# Designing a minibinder against a bacterial anti-anti-sigma factor

A glutamate stands out among the mostly nonpolar side chains of one surface patch on the target, a bacterial anti-anti-sigma factor. A three-helix minibinder of 66 residues is modelled against this patch.

Target sequence: MDRVPILRLQDYLLVTIQVELHDQLAVTLQDDLTQTLSRTHASGVLIDISALEIVDSFIGRTLAHIAAMARVMDANTVIVGMRPAVAITLVELGMTLDGINTALNVDKGMALLRDLGSEGLETDDA

Starting binder: MISKEELQEMLDEILDELEERGNEEYAIKLIAKFREALAQYLEDNGKDPSSIEKGIKLFEKIFEAQ

Computed backbone of the complex, before any changes:
């Protein structure tokens, strides 16, 4: 059974995208992420795309859908590990990645998620 | 005329300087050159000014916020 593993990393979920994210796998991933976010109340999702060498509009839309779903569930999304060829292709496709954050690697992505969480609507201690 | 392969090589160098060598000052100079090359590449490939602006902003979001 093909599934993209979802790992727990502190208060965040980590998803690593394999070389081929076909339609069924993408749907399953979105469903699994929704269920895991609901169960764990994770505040952030890290999507590691360092294994992707080629992207198309399908992958771009899948990433956007995941980020939109996570935001509805009060979780921020950070894409990490984007290769140069992938970044240039996303520019060529006219993608804007609205509502999606990026960082160079997992460590910087986790730091960004911590910064975003501290800026949230948490109860003011004042 | 800038090729896509040349853009990839420039960006590879930027990432090497940022991640492996920690040479942020040199990386900033490379980023400025890359921005010009990317704009030229998009123009050469028929993108209109609005599309070029969007492409530059996405690049800045991905790499200059580091």
């Amino acid at each position: 059974m093909d599934r993209v593993p979802i790992l727990r990393l502190q208060d965040y979920l980590l998803v690593t995208i394999q070389v081929e994210l076909h339609d069924q796998l993408a749907v399953t991933l979105q469903d699994d992420l929704t269920q895991t976010l609901s169960r764990t109340h994770a505040s952030g999702v890290l999507i590691d795309i360092s294994a992707l060498e080629i992207v198309d509009s399908f992958i771009g839309r899948t990433l956007a859908h995941i980020a939109a779903m996570a935001r509805v569930m009060d979780a921020n999304t950070v894409i990490v590990g984007m290769r140069p060829a992938v970044a240039i292709t996303l520019v060529e496709l006219g993608m804007t990645l609205d509502g999606i954050n990026t960082a160079l690697n997992v460590d910087k992505g986790m730091a960004l998620l911590r910064d975003l969480g501290s800026e949230g609507l948490e109860t003011d201690d004042a | 005329m800038i090729s896509k392969e040349e853009l990839q090589e420039m960006l590879d160098e930027i990432l090497d300087e940022l991640e492996e060598r920690g040479n942020e000052e040199y990386a900033i100079k490379l980023i400025a050159k890359f921005r010009e090359a990317l704009a030229q590449y998009l123009e050469d490939n028929g993108k209109d000014p609005s599309s070029i602006e969007k492409g530059i902003k996405l690049f800045e979001k991905i790499f200059e916020a580091q």

All structures and changes in binding described here come from computation, not measurement. Each design is compared with the parent sequence, the best one so far. Residues numbered up to 66 are the binder's; higher numbers, including that glutamate, Glu92, are the target's.

## Around the target's Ala87 and neighboring loop

The first design is Leu7Lys + Phe63Leu. Leu7 grazes the target's Ile88, and Phe63 rests on Ala87. Predicted binding is sharply reduced, and no reliable pose emerges. A charge beside a nonpolar surface or the loss of the ring could be responsible.

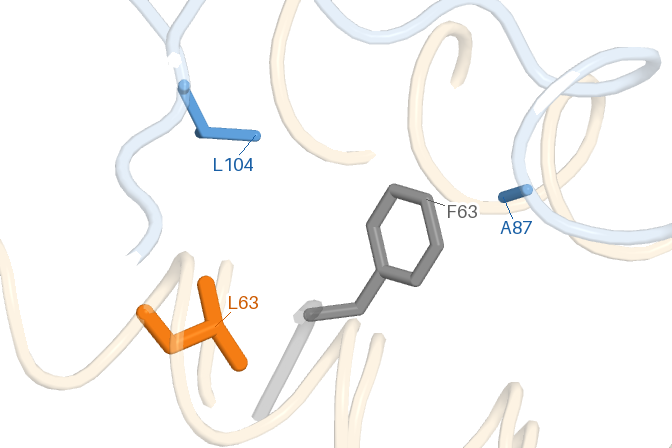
Phe63Leu laid onto the parent's pose near Ala87 and Leu104, with the old side chain gray, the new one orange and target residues blue. Each close-up shows one of several predicted models, with close polar atoms joined by dashes; some don't hold up in repeat predictions, and the text doesn't count them.

Lys61Leu replaces a lysine that hydrogen-bonds to the backbone of the target's Leu97 and Ile100, while its own backbone bonds to Thr102. The design underperforms in silico, with no dependable placement. Leucine's side chain cannot donate hydrogen bonds, which may contribute.

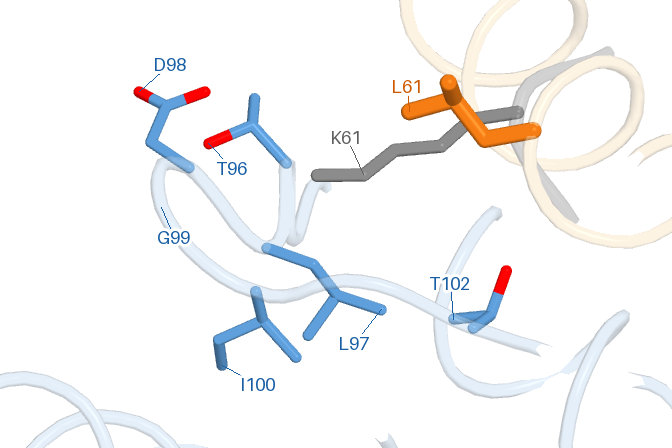
Lys61Leu laid onto the parent's pose near Leu97, Ile100 and Thr102.

Leu58Tyr alters a residue nestled against the target's Leu90, Val91, Met95 and Leu97. Predicted binding is essentially unchanged. Tyrosine touches Val91 and Thr96, and Phe59 picks up Ala87 and Ile88, but Lys61 loses its bonds to Leu97 and Ile100. Gains and losses seem to cancel, and the parent sequence stays.

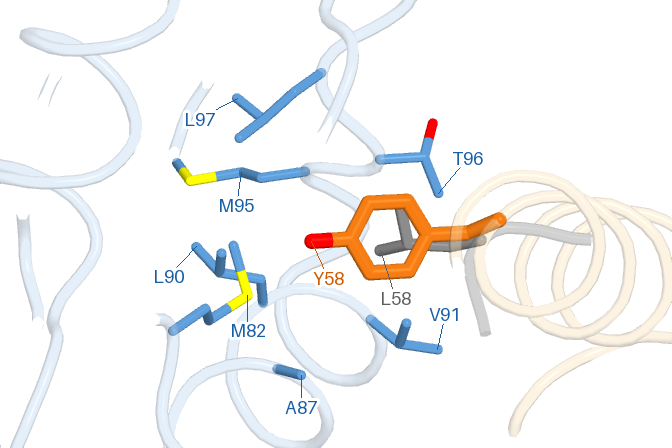
Leu58Tyr among Leu90, Val91, Met95, Thr96 and Leu97.

## Along the target helix from Pro84 to Glu92

Leu15Met + Leu42Val changes leucines that lie against the target's Pro84 and Val91, respectively. The predicted effect is strongly negative, and the binder cannot be placed with confidence. The shorter valine may fall short of Val91, though methionine could also contribute.

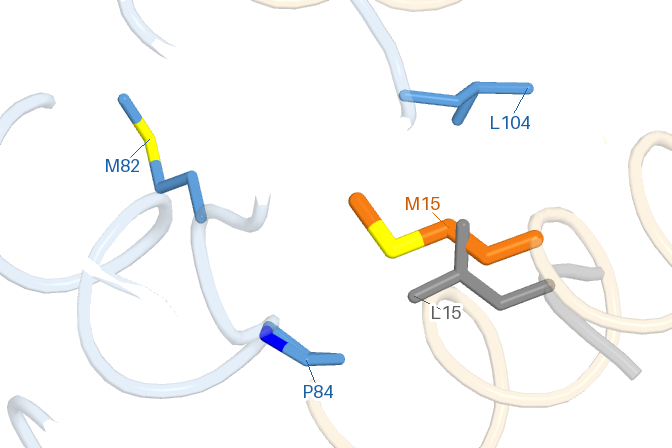
Leu15Met beside Met82, Pro84 and Leu104.

Leu7Phe + Leu15Trp puts aromatic rings in place of the light contact with Ile88 and the packing against Pro84. This design is predicted to bind more weakly. Its pose is uncertain, so crowding by either ring is only a possibility.

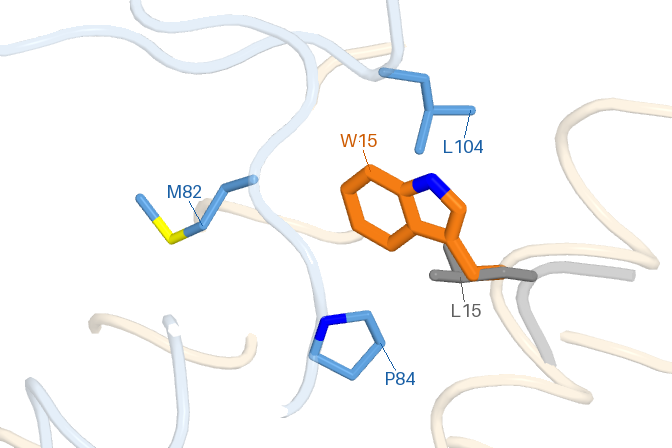
Leu15Trp beside Met82, Pro84 and Leu104.

In the parent sequence, Lys4 lies along Ile88 and Glu92, hydrogen-bonds to Thr89 and forms a salt bridge with Glu92, while Leu11 covers Pro84. Lys4Gly + Leu11Lys is predicted to weaken binding greatly, leaving no credible pose. Glycine removes the charge partner of Glu92, and lysine brings a charge to a nonpolar contact; either could be costly.

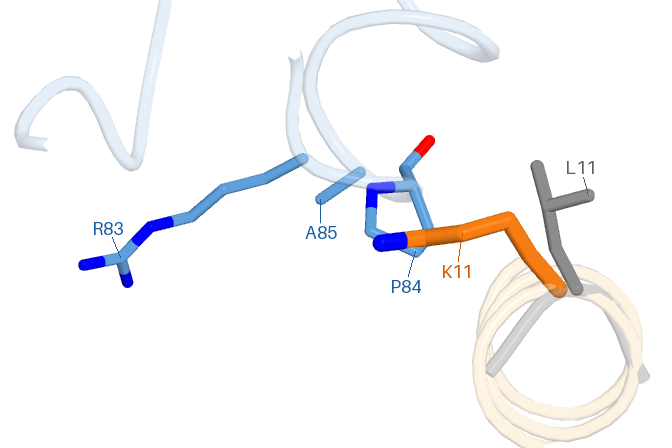
Leu11Lys laid onto the parent's pose near Arg83, Pro84 and Ala85.

Lys4His changes only the lysine that meets Ile88, Thr89 and Glu92. It underperforms badly in silico, with no well-defined complex. Histidine is shorter and mostly neutral, so it probably cannot both lie along Ile88 and pair with the glutamate.

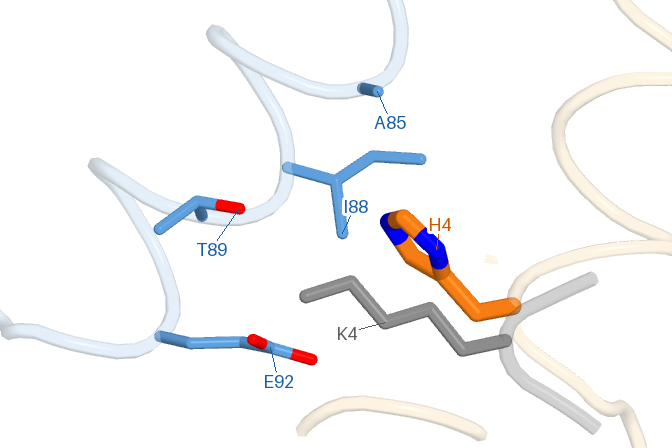
Lys4His beside Ile88, Thr89 and Glu92.

## Around the target's Val91

Leu7Phe + Leu58Phe enlarges both the leucine skimming Ile88 and the one set against Leu90, Val91, Met95 and Leu97. Predicted binding is greatly reduced. With no trustworthy pose and two substitutions at once, the loss cannot be assigned to either ring.

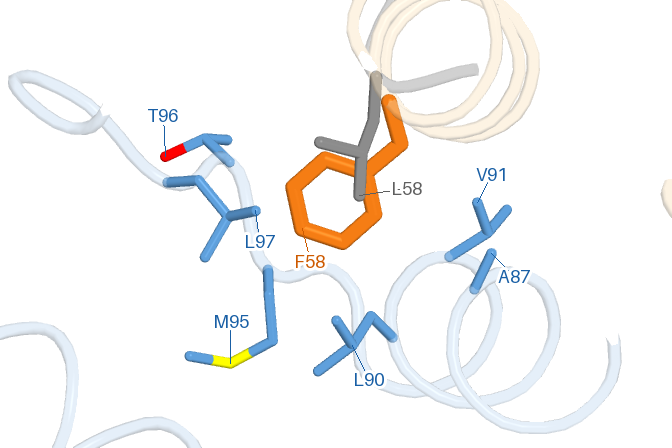
Leu58Phe laid onto the parent's pose near Leu90, Val91, Met95 and Leu97.

Tyr41Trp + Gly55Phe replaces a tyrosine that leans on and hydrogen-bonds to Glu92, and a glycine that just brushes Val91. The predicted effect is about neutral, and the pair is not kept. The pose shifts: Trp41 meets Ile88 and Glu92 without the hydrogen bond, Phe55 covers Val91, and Leu58 leaves Leu90 and Val91 for Thr102. The new packing appears to replace old contacts more than add to them.

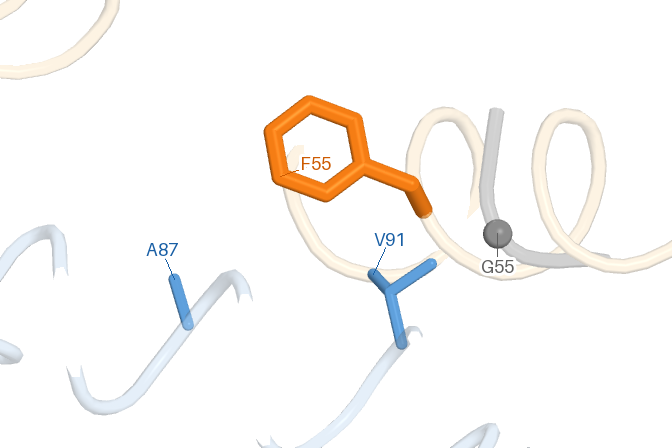
Gly55Phe near Ala87 and Val91, with the old binder laid onto the new pose.

Asp16Thr, over on the binder's first helix, changes a residue with no lasting target contact. Predicted binding holds about level, and the parent sequence stays. Threonine makes no steady contact either, which probably explains the indifference, although Phe63 now touches Leu104.

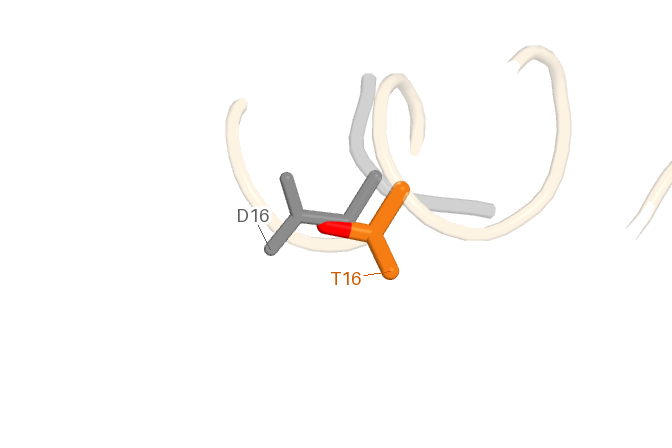
Asp16Thr, with no target residue close enough to be drawn.

Leu42Tyr swaps out a leucine seated against Val91. The design is predicted to bind far more weakly and finds no convincing pose. A long ring with a polar tip may not fit where leucine does.

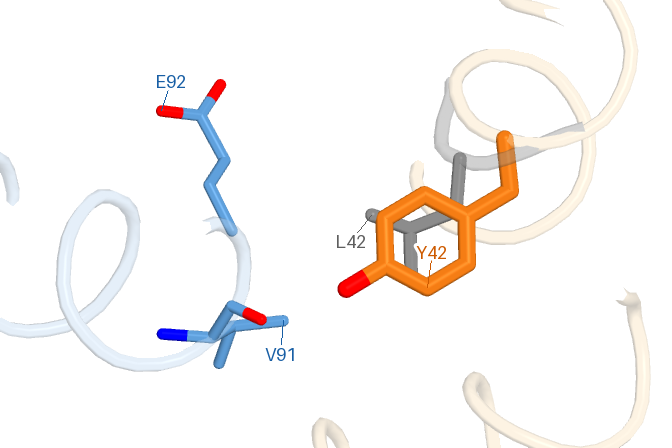
Leu42Tyr laid onto the parent's pose near Val91 and Glu92.

## Between the target's Pro84 and Leu104

With Leu15Ser, the residue covering Pro84 becomes small and polar. The predicted effect is negative, and the binder's position is unresolved. Serine probably leaves the proline's nonpolar ring poorly covered.

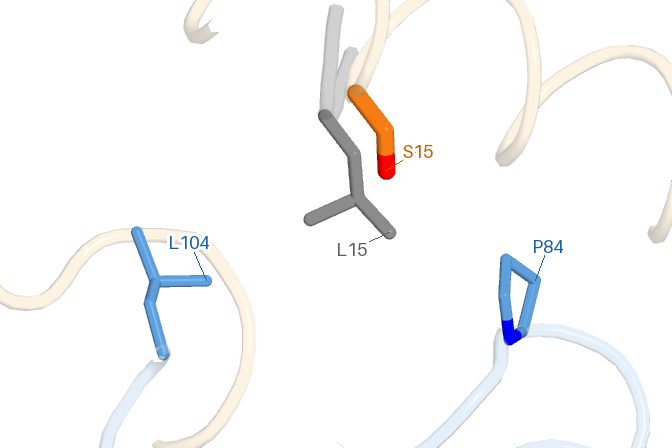
Leu15Ser beside Pro84 and Leu104.

Ile62Arg + Gln66Val alters the binder's C-terminal end. Ile62 contacts the target's Met82, while Gln66 lies against Ala103 and Leu104 and hydrogen-bonds to the latter's backbone. The pair is predicted to weaken binding severely, and no reliable complex results. Arginine may be hard to bury, and valine has no amide for hydrogen bonding, but their effects cannot be separated.

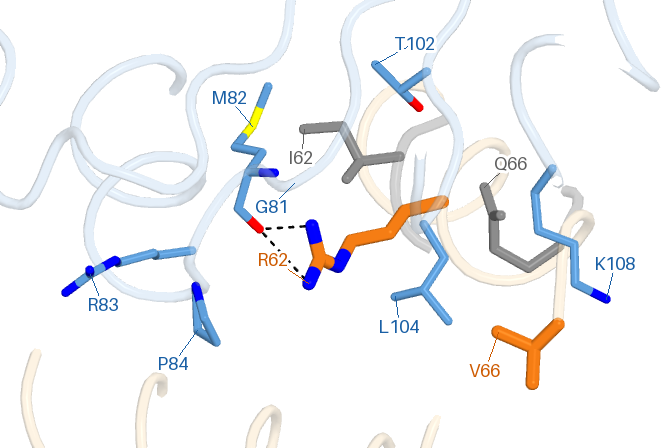
Ile62Arg + Gln66Val near Met82, Thr102, Leu104 and Lys108.

Gln8Ile + Leu15Phe replaces a glutamine lying on Ala85 and Ile88, along with the leucine on Pro84. This design outperforms in silico and becomes the parent sequence. Ile8 keeps the same partners, and Phe15 spans Pro84 and Leu104. Elsewhere, Glu19 gains a hydrogen bond to Asn105 and Phe59 reaches Ala87, while Leu58 loses Leu90 and Lys61 loses its bonds to Ile100 and Thr102. Fuller nonpolar coverage plausibly explains the gain, though neither substitution can be credited alone.

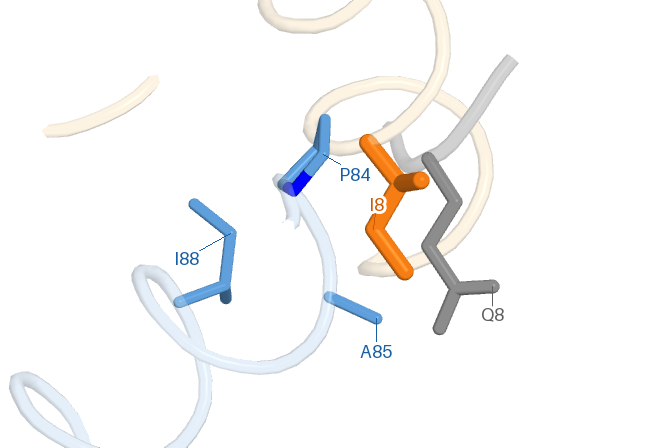
Gln8Ile beside Pro84, Ala85 and Ile88.

## The patch bordered by the target's Val91 and Leu97

Leu58Phe is now made alone on the new parent sequence, where the leucine touches Val91 and Leu97. Predicted binding is greatly improved, and the substitution is carried forward. Phenylalanine keeps both partners and adds Met82, Ala87 and Thr96, although Lys54 loses contact with Thr96. The broad, nonpolar ring seems to fill this patch better than leucine. Its earlier poor showing may therefore reflect the accompanying Leu7Phe or the different parent sequence.

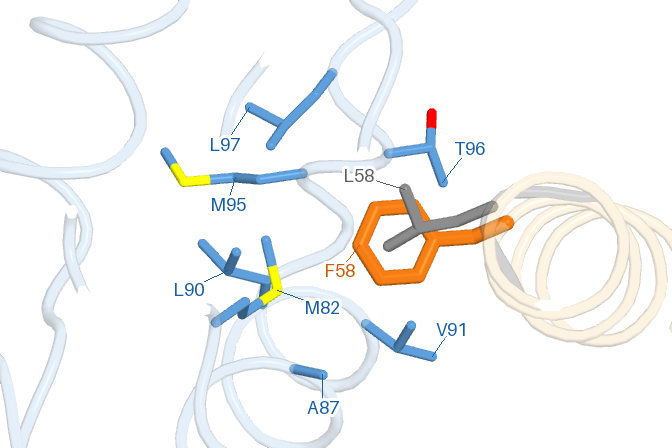
Leu58Phe among Met82, Ala87, Val91, Thr96 and Leu97.

Leu7His + Phe58Tyr changes the leucine at the edge of Ile88 and adds a hydroxyl to the ring touching Met82, Ala87, Val91, Thr96 and Leu97. The design is predicted to bind much more weakly, and its pose is unreliable. The hydroxyl may sit poorly in nonpolar surroundings, but tyrosine roughly matched leucine earlier, so histidine may bear some or all of the cost.

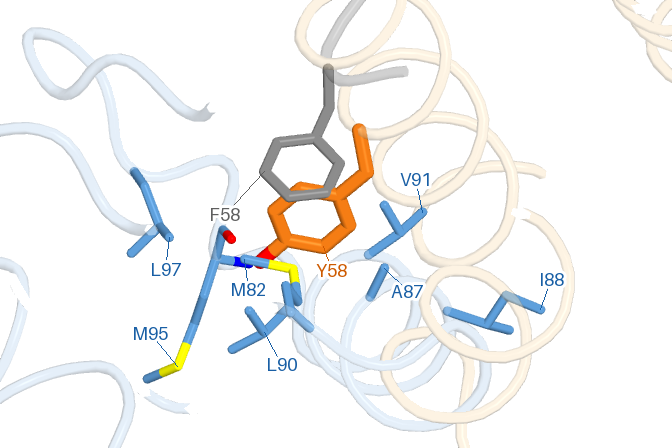
Phe58Tyr laid onto the parent's pose near Met82, Ala87, Val91 and Leu97.

## What the target wants from a binder

The best design overall carries Gln8Ile + Leu15Phe + Leu58Phe. It is predicted to bind far more tightly than the starting binder, with a confidently modelled interface.

Final binder: MISKEELIEMLDEIFDELEERGNEEYAIKLIAKFREALAQYLEDNGKDPSSIEKGIKFFEKIFEAQ

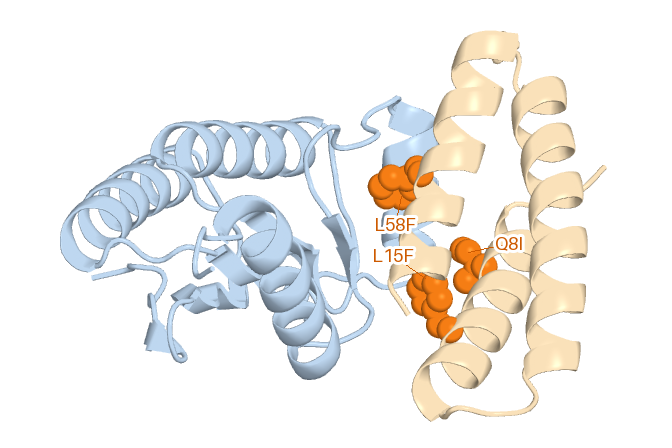
The final complex, with the target pale blue, the binder pale orange and the side chains that differ from the start as orange spheres.

The predictions favor broad nonpolar packing with polar contacts at its rim. The clearest gain comes from phenylalanine at binder position 58, between the target's Met82, Ala87, Val91 and Leu97. Isoleucine at 8 and phenylalanine at 15 are favored as a pair and, with Leu11, cover Pro84, Ala85, Ile88 and Leu104. Leu42 and Phe59 add packing around Val91. At the rim, the target's Glu92 is served by the long, positive Lys4, supported by Tyr41 and Lys47.

The predictions argue against histidine at 4, serine at 15, tyrosine at 42 and leucine at 61, although Lys61's original bonds are absent from the final model. Leu7 is best left alone, since every design changing it underperforms in silico, though always alongside another substitution. The same caution applies to putting charges at nonpolar positions 11 and 62. Extra bulk seems to pay only where it widens nonpolar contact without unsettling the rest of the interface.